# Mutating an antibody Fv against a phosphomevalonate dehydratase small subunit-like protein

The target is a Bacillota protein containing a phosphomevalonate dehydratase small subunit-like domain. The site is a largely helical surface, bordered by loops, that mixes hydrophobic side chains with polar and charged ones.

Target sequence: MSVYKGRAVVEGAIVEGEALVSSMPFGFFGGVNPGTGVVIDRWHDLFEQNMKGKILVYPEGRGSTVGAAIILELARTGCAPKAIMFNASEIITVTGGVLAKKFYDLDLPMLDRFECDITRVIKTGDVVRVDPAEGTVEILSSK

The binder is an antibody Fv with heavy (HC) and light (LC) variable domains, each numbered sequentially.

Starting sequences: VH: QITLKESGPTLVKPTQTLTLTCTFSGFSLATGVYLVSWIRQPPGKALEWLASILFDGFQLYNPSLKSRLTVTKDTSKNQVVLTMTNMDPVDTATYYCARTREVPFEYWGQGTLVTVSS VL: DIQMTQSPSSLSTSVGDRVTITCRASQDIGDNLAWYQQKPGKAPKLLIYDATSLLSGVASRFSGSGSGTDFTFTISSLQPEDVATYFCQQNATLYLTFGQGTKLEIK

In the starting complex, CDR-H2 lies against target A69, I70, L72 and E73 and reaches target F103 and Y104. CDR-H1 and CDR-H3 meet target F29, while CDR-L3 covers target T65, A68, I91, T95 and L99.

All structures are predictions, and effects on binding are computed from them rather than measured. Each trial is compared with the parent sequence, the best design up to that point.

## Trial 1: HC E102F

HC E102F, in CDR-H3, ranks far lower than the parent sequence. The glutamate rests against target F29, so a phenylalanine could in principle pair with that ring, but the variant has no reliable predicted pose. The position may need a polar or flexible side chain despite its aromatic neighbor. Glutamate stays.

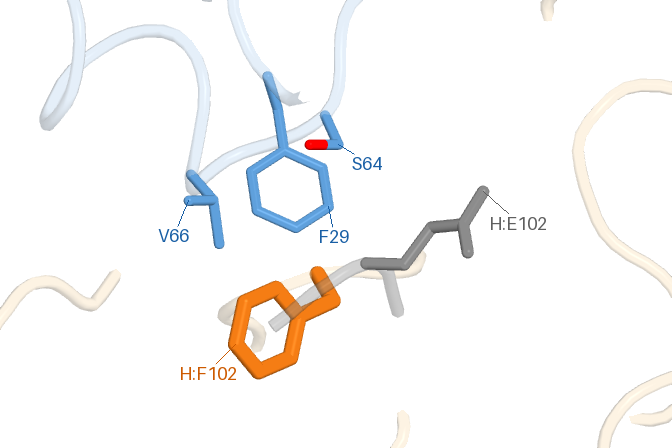
HC E102F, with the old side chain in gray, the new one in orange, and target F29, S64 and V66 in blue. The close-ups each come from a single predicted structure, whose polar contacts are dashed; the description keeps to bonds found in a majority of the models.

## Trial 2: LC A92F

With LC A92F, in CDR-L3, the design ranks far lower. The alanine touches target I91, and its backbone hydrogen-bonds to target T95. The variant cannot be placed with confidence. Where the backbone comes this close to the target, there is probably little room for a ring. Alanine is retained.

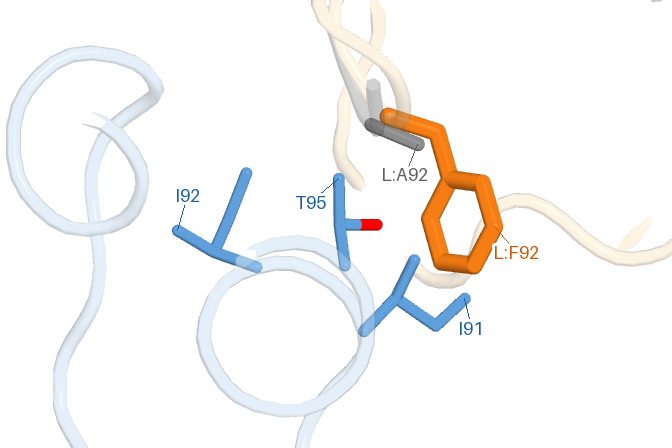
LC A92F, laid onto the parent's pose, beside target I91, I92 and T95.

## Trial 3: LC T93I

The CDR-L3 mutation LC T93I ranks lower and is set aside. Threonine lies against target T95, whereas the isoleucine variant yields only an uncertain complex. Both residues are beta-branched, which suggests that the lost hydroxyl or the added bulk is responsible.

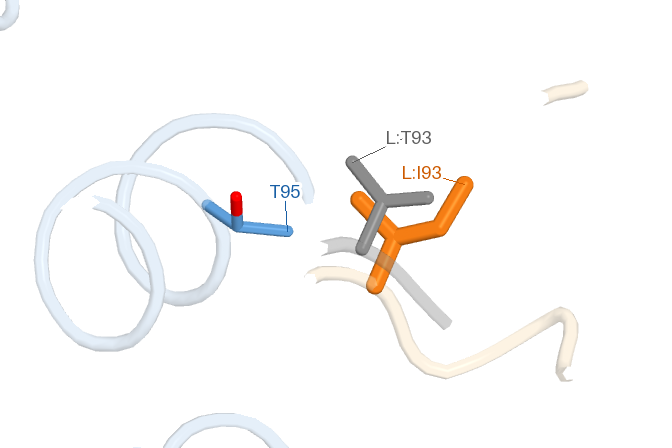
LC T93I next to target T95.

## Trial 4: HC R101P

HC R101P, in CDR-H3, ranks lower. The arginine only grazes target F29, S64 and V66, yet with proline the predicted pose becomes unreliable. Such light contacts explain little. Proline removes a backbone NH and restricts torsion angles, so it may distort the loop. Arginine remains.

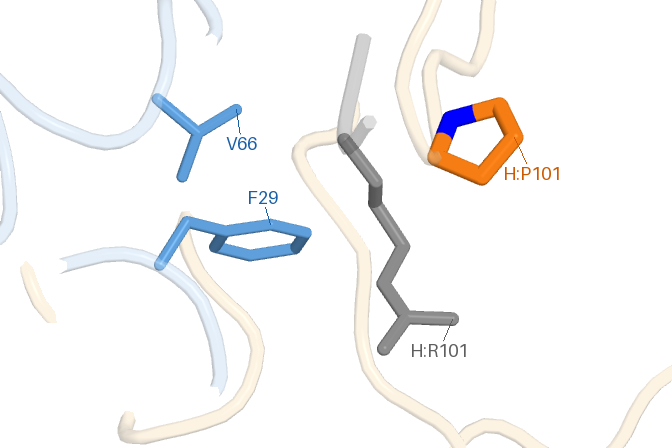
HC R101P near target F29 and V66.

## Trial 5: LC G30E

The CDR-L1 mutation LC G30E ranks far higher. Glycine scarcely reaches target I91. Glutamate lies against target E90 and I91 and forms a hydrogen bond to the backbone of I91.

The new carboxylate also sits close to the negative charge of target E90. The added packing and hydrogen bond appear to outweigh any repulsion, so a nearby like charge need not rule out a mutation. LC G30E joins the parent sequence.

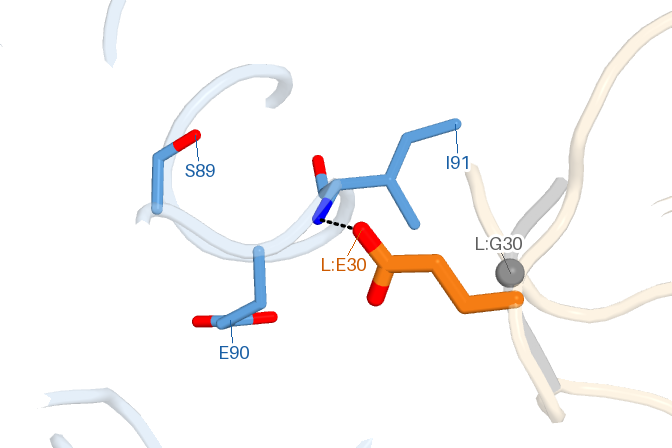
LC G30E with target S89, E90 and I91.

## Trial 6: LC Y95Q

With LC Y95Q, in CDR-L3, the design ranks far lower. Tyrosine packs against target L99 and hydrogen-bonds to target K102. Glutamine holds no consistent contact, and HC L60 also loses its contact with target F103. An amide can form hydrogen bonds, but it apparently cannot replace the reach and broad face of the ring. Tyrosine is kept.

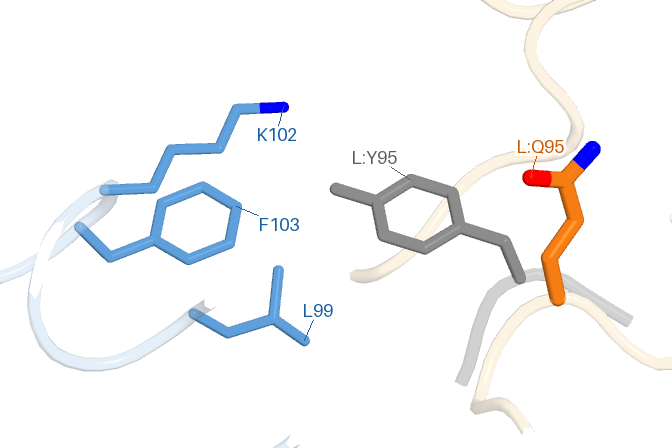
LC Y95Q beside target L99, K102 and F103.

## Trial 7: LC A92M

LC A92M ranks far lower and is dropped. In place of alanine's contact with target I91 and backbone hydrogen bond to target T95, there is no dependable pose. Methionine is more flexible than phenylalanine, so their shared outcome points toward size as the difficulty.

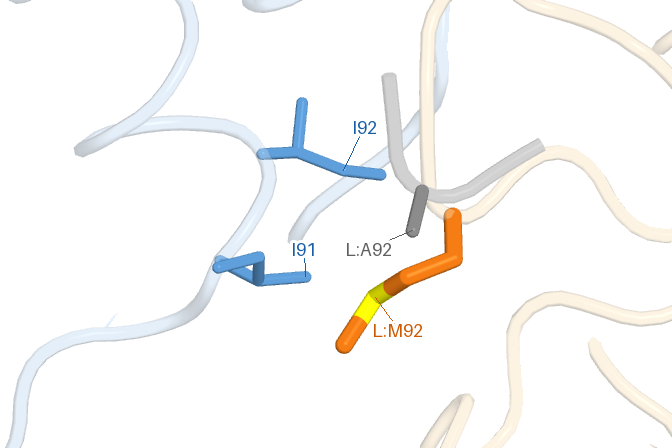
LC A92M near target I91 and I92.

## Trial 8: HC L54Y

The CDR-H2 mutation HC L54Y ranks far lower. Leucine and tyrosine both touch target A69, so the contacts do not explain the difference. One possibility is that a long, rigid ring fits poorly so near the target helix. Leucine stays.

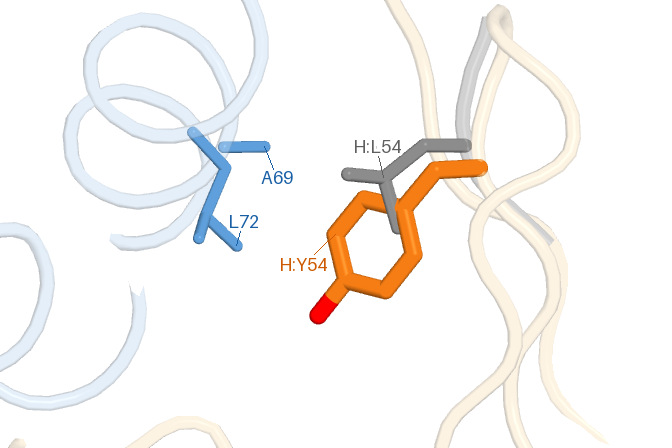
HC L54Y with target A69 and L72.

## Trial 9: LC Y95V

LC Y95V ranks far lower. Valine keeps neither the packing against target L99 nor the hydrogen bond to target K102. Elsewhere, HC T100 gains contact with target V66 and LC L94 with target A69, while HC F55 leaves target E73.

Since neither a polar nor a small hydrophobic replacement holds on to the target, tyrosine's length and shape probably matter. It remains in the parent sequence.

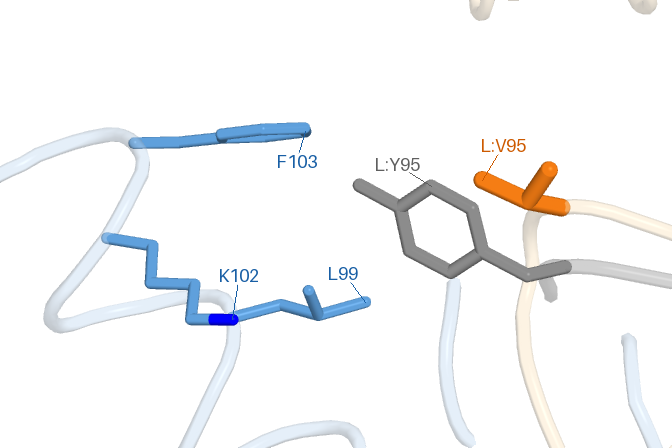
LC Y95V beside target L99, K102 and F103.

## Trial 10: LC L94H

With LC L94H, in CDR-L3, the design ranks far lower. Leucine nestles among target T65, A68 and L99. Histidine touches target L72 instead, and the neighboring LC Y95 loses its hydrogen bond to target K102. A flat, polar imidazole seems ill suited to this mostly nonpolar patch. Leucine is retained.

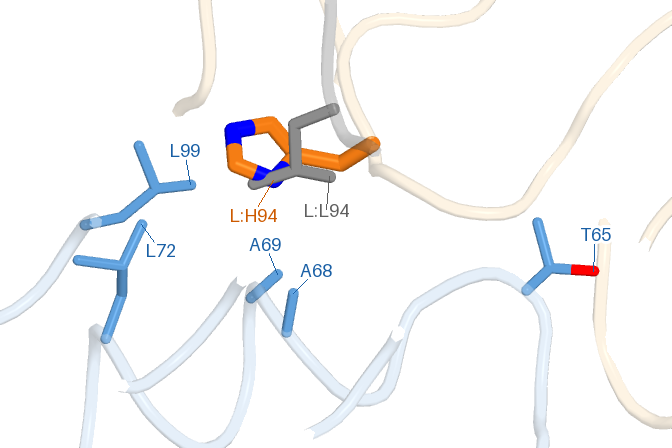
LC L94H among target T65, A68, A69, L72 and L99.

## Trial 11: HC F58A

HC F58A, in CDR-H2, ranks lower. Phenylalanine spans target L72, F103 and Y104, while alanine reaches only F103. The likely cost is poorer coverage of a hydrophobic and aromatic patch too wide for a methyl group. Phenylalanine stays.

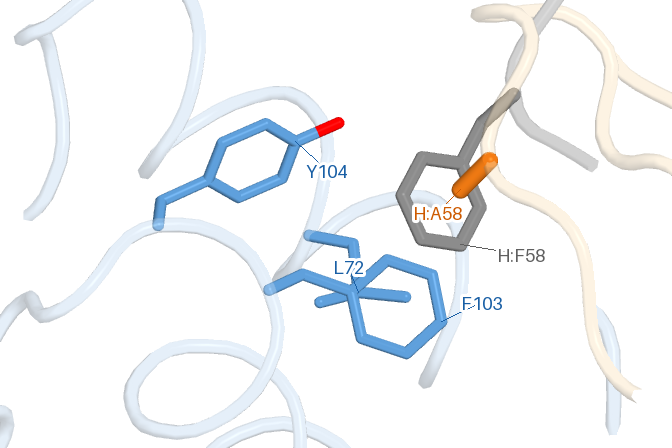
HC F58A with target L72, F103 and Y104.

## Trial 12: HC L35I

The CDR-H1 mutation HC L35I ranks higher. Leucine merely brushes target V66, whereas isoleucine packs against both V66 and A69. The two residues are isomers of similar hydrophobicity, so the gain probably comes from shape: branching nearer the backbone seems to fit these small helical side chains better. HC L35I is carried forward with LC G30E.

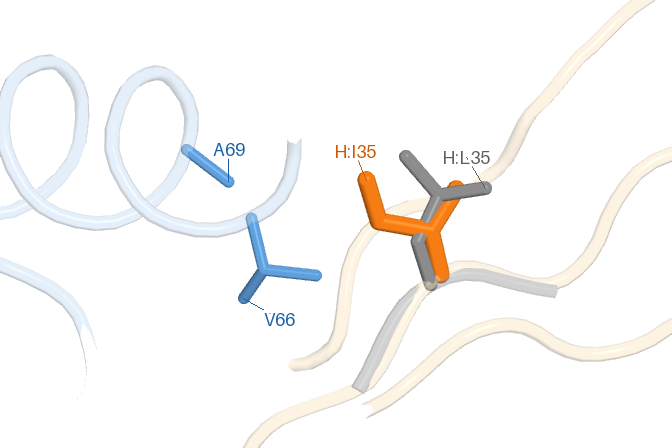
HC L35I next to target V66 and A69.

## Trial 13: HC F58G

HC F58G ranks lower and is discarded. The ring's contacts with target L72, F103 and Y104 shrink to a faint touch on F103. HC D56 loses its salt bridge to target R76, although HC V33 gains contact with target V66. As with alanine, the missing ring is the simplest explanation, and glycine may also loosen the loop.

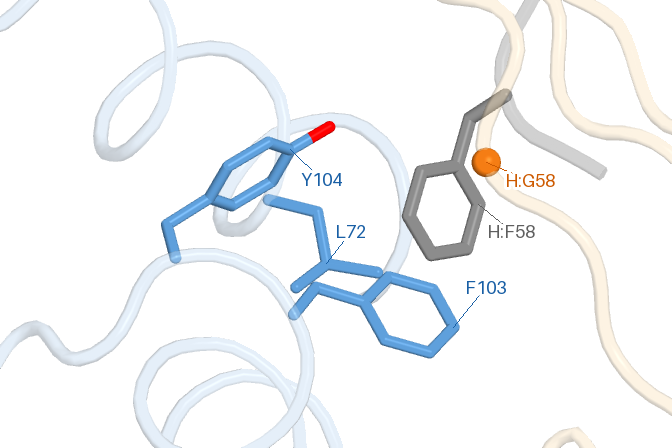
HC F58G near target L72, F103 and Y104.

## Trial 14: LC A92Y

With LC A92Y, the design ranks far lower. Alanine sits against target I91 in the parent, but the tyrosine variant has no convincing placement. Phenylalanine, methionine and tyrosine differ in polarity and flexibility, yet all are much larger than alanine, which supports a steric limit. Alanine stays.

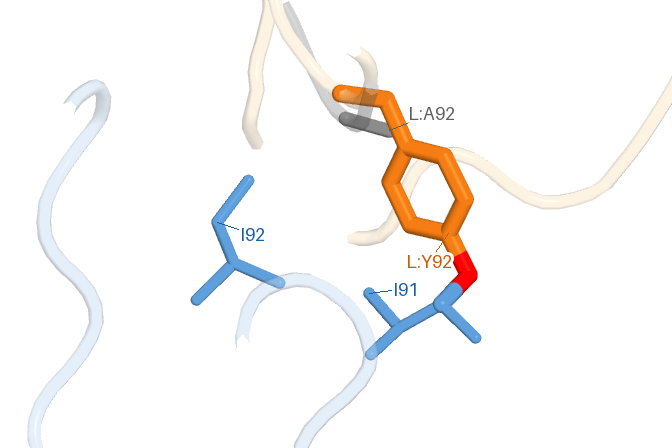
LC A92Y beside target I91 and I92.

## Trial 15: HC V33W

HC V33W, in CDR-H1, ranks higher. Valine touches target F29 and I70. Tryptophan keeps both and extends to the target loop residues N33, P34 and I40. In addition, HC R101 now packs against target F29 and makes a backbone hydrogen bond to target S64.

The indole appears to cover surface that valine cannot reach, and it may help seat CDR-H3. Bulk can evidently help where there is room for it. HC V33W enters the parent sequence.

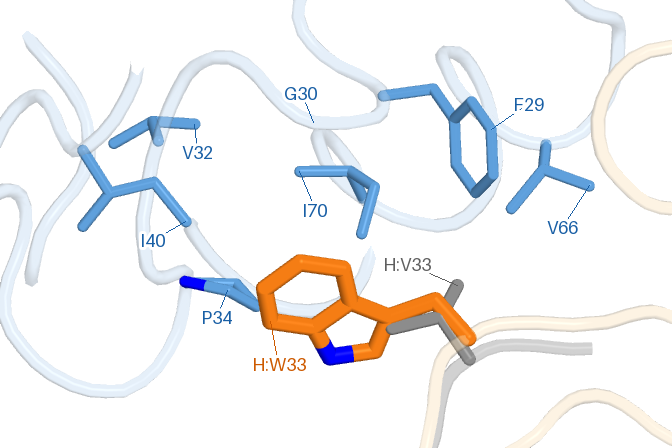
HC V33W among target F29, G30, V32, P34, I40, V66 and I70.

## Trial 16: LC I29L

The CDR-L1 mutation LC I29L ranks about level with the parent sequence. Either residue makes only glancing contact with target I91, and the loss of LC A92's packing against that residue has no clear cost. Exchanging isomers probably matters little when neither engages the target closely. Isoleucine is kept.

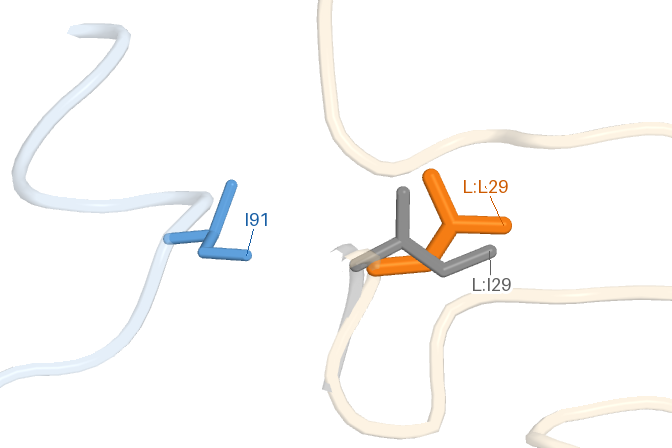
LC I29L near target I91.

## Trial 17: HC F55L

HC F55L, in CDR-H2, ranks far lower. Phenylalanine lies across target A69, I70 and E73, whereas leucine makes no lasting contact. HC W33 also loses its contact with target I40. Hydrophobicity alone seems insufficient here, since the ring offers a reach and flat surface that leucine lacks. Phenylalanine remains.

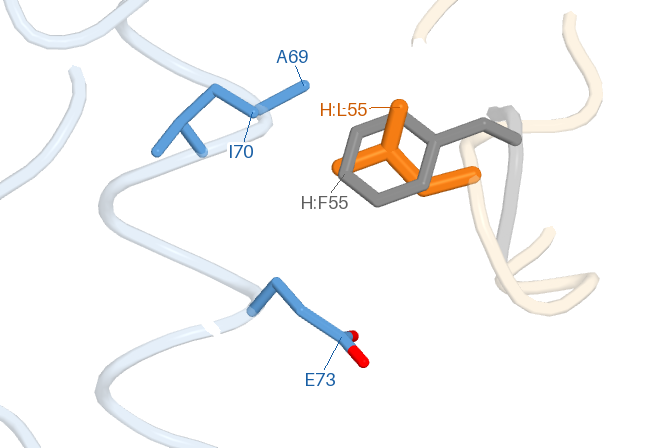
HC F55L with target A69, I70 and E73.

## The resulting design

The best design combines LC G30E, HC L35I and HC V33W. It ranks far higher than the start, and its interface is predicted with confidence.

Final sequences: VH: QITLKESGPTLVKPTQTLTLTCTFSGFSLATGWYIVSWIRQPPGKALEWLASILFDGFQLYNPSLKSRLTVTKDTSKNQVVLTMTNMDPVDTATYYCARTREVPFEYWGQGTLVTVSS VL: DIQMTQSPSSLSTSVGDRVTITCRASQDIEDNLAWYQQKPGKAPKLLIYDATSLLSGVASRFSGSGSGTDFTFTISSLQPEDVATYFCQQNATLYLTFGQGTKLEIK

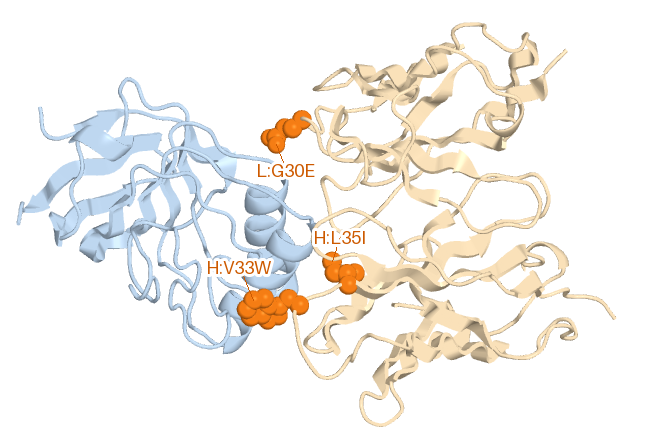
The whole final complex, with the target in pale blue, the binder in pale orange, and the side chains changed by LC G30E, HC L35I and HC V33W as orange spheres.

## What the predictions favor

On the heavy chain, the predictions favor aromatic rings over broad, largely nonpolar surfaces: HC W33 between target I70 and the loop residues around F29 and P34, HC F55 along target A69, I70 and E73, and HC F58 over target L72, F103 and Y104. Beside the small target residues V66 and A69, they favor the aliphatic shapes of HC I35 and L54.

On the light chain, they favor LC E30, which reaches the backbone of target I91, a small residue at LC 92, and LC L94 and Y95 around target L99. LC N91 hydrogen-bonds to target T65 in the models, though no trial tests it.

The changes to avoid, for predicted binding, are bulk at LC 92, tyrosine at HC 54, histidine at LC 94, proline at HC 101, and loss of the rings at HC 55, HC 58 or LC 95. The polar HC E102 and LC T93 are also preferred to the hydrophobic replacements tried. Added nonpolar surface appears to help only where its shape matches the space the target offers.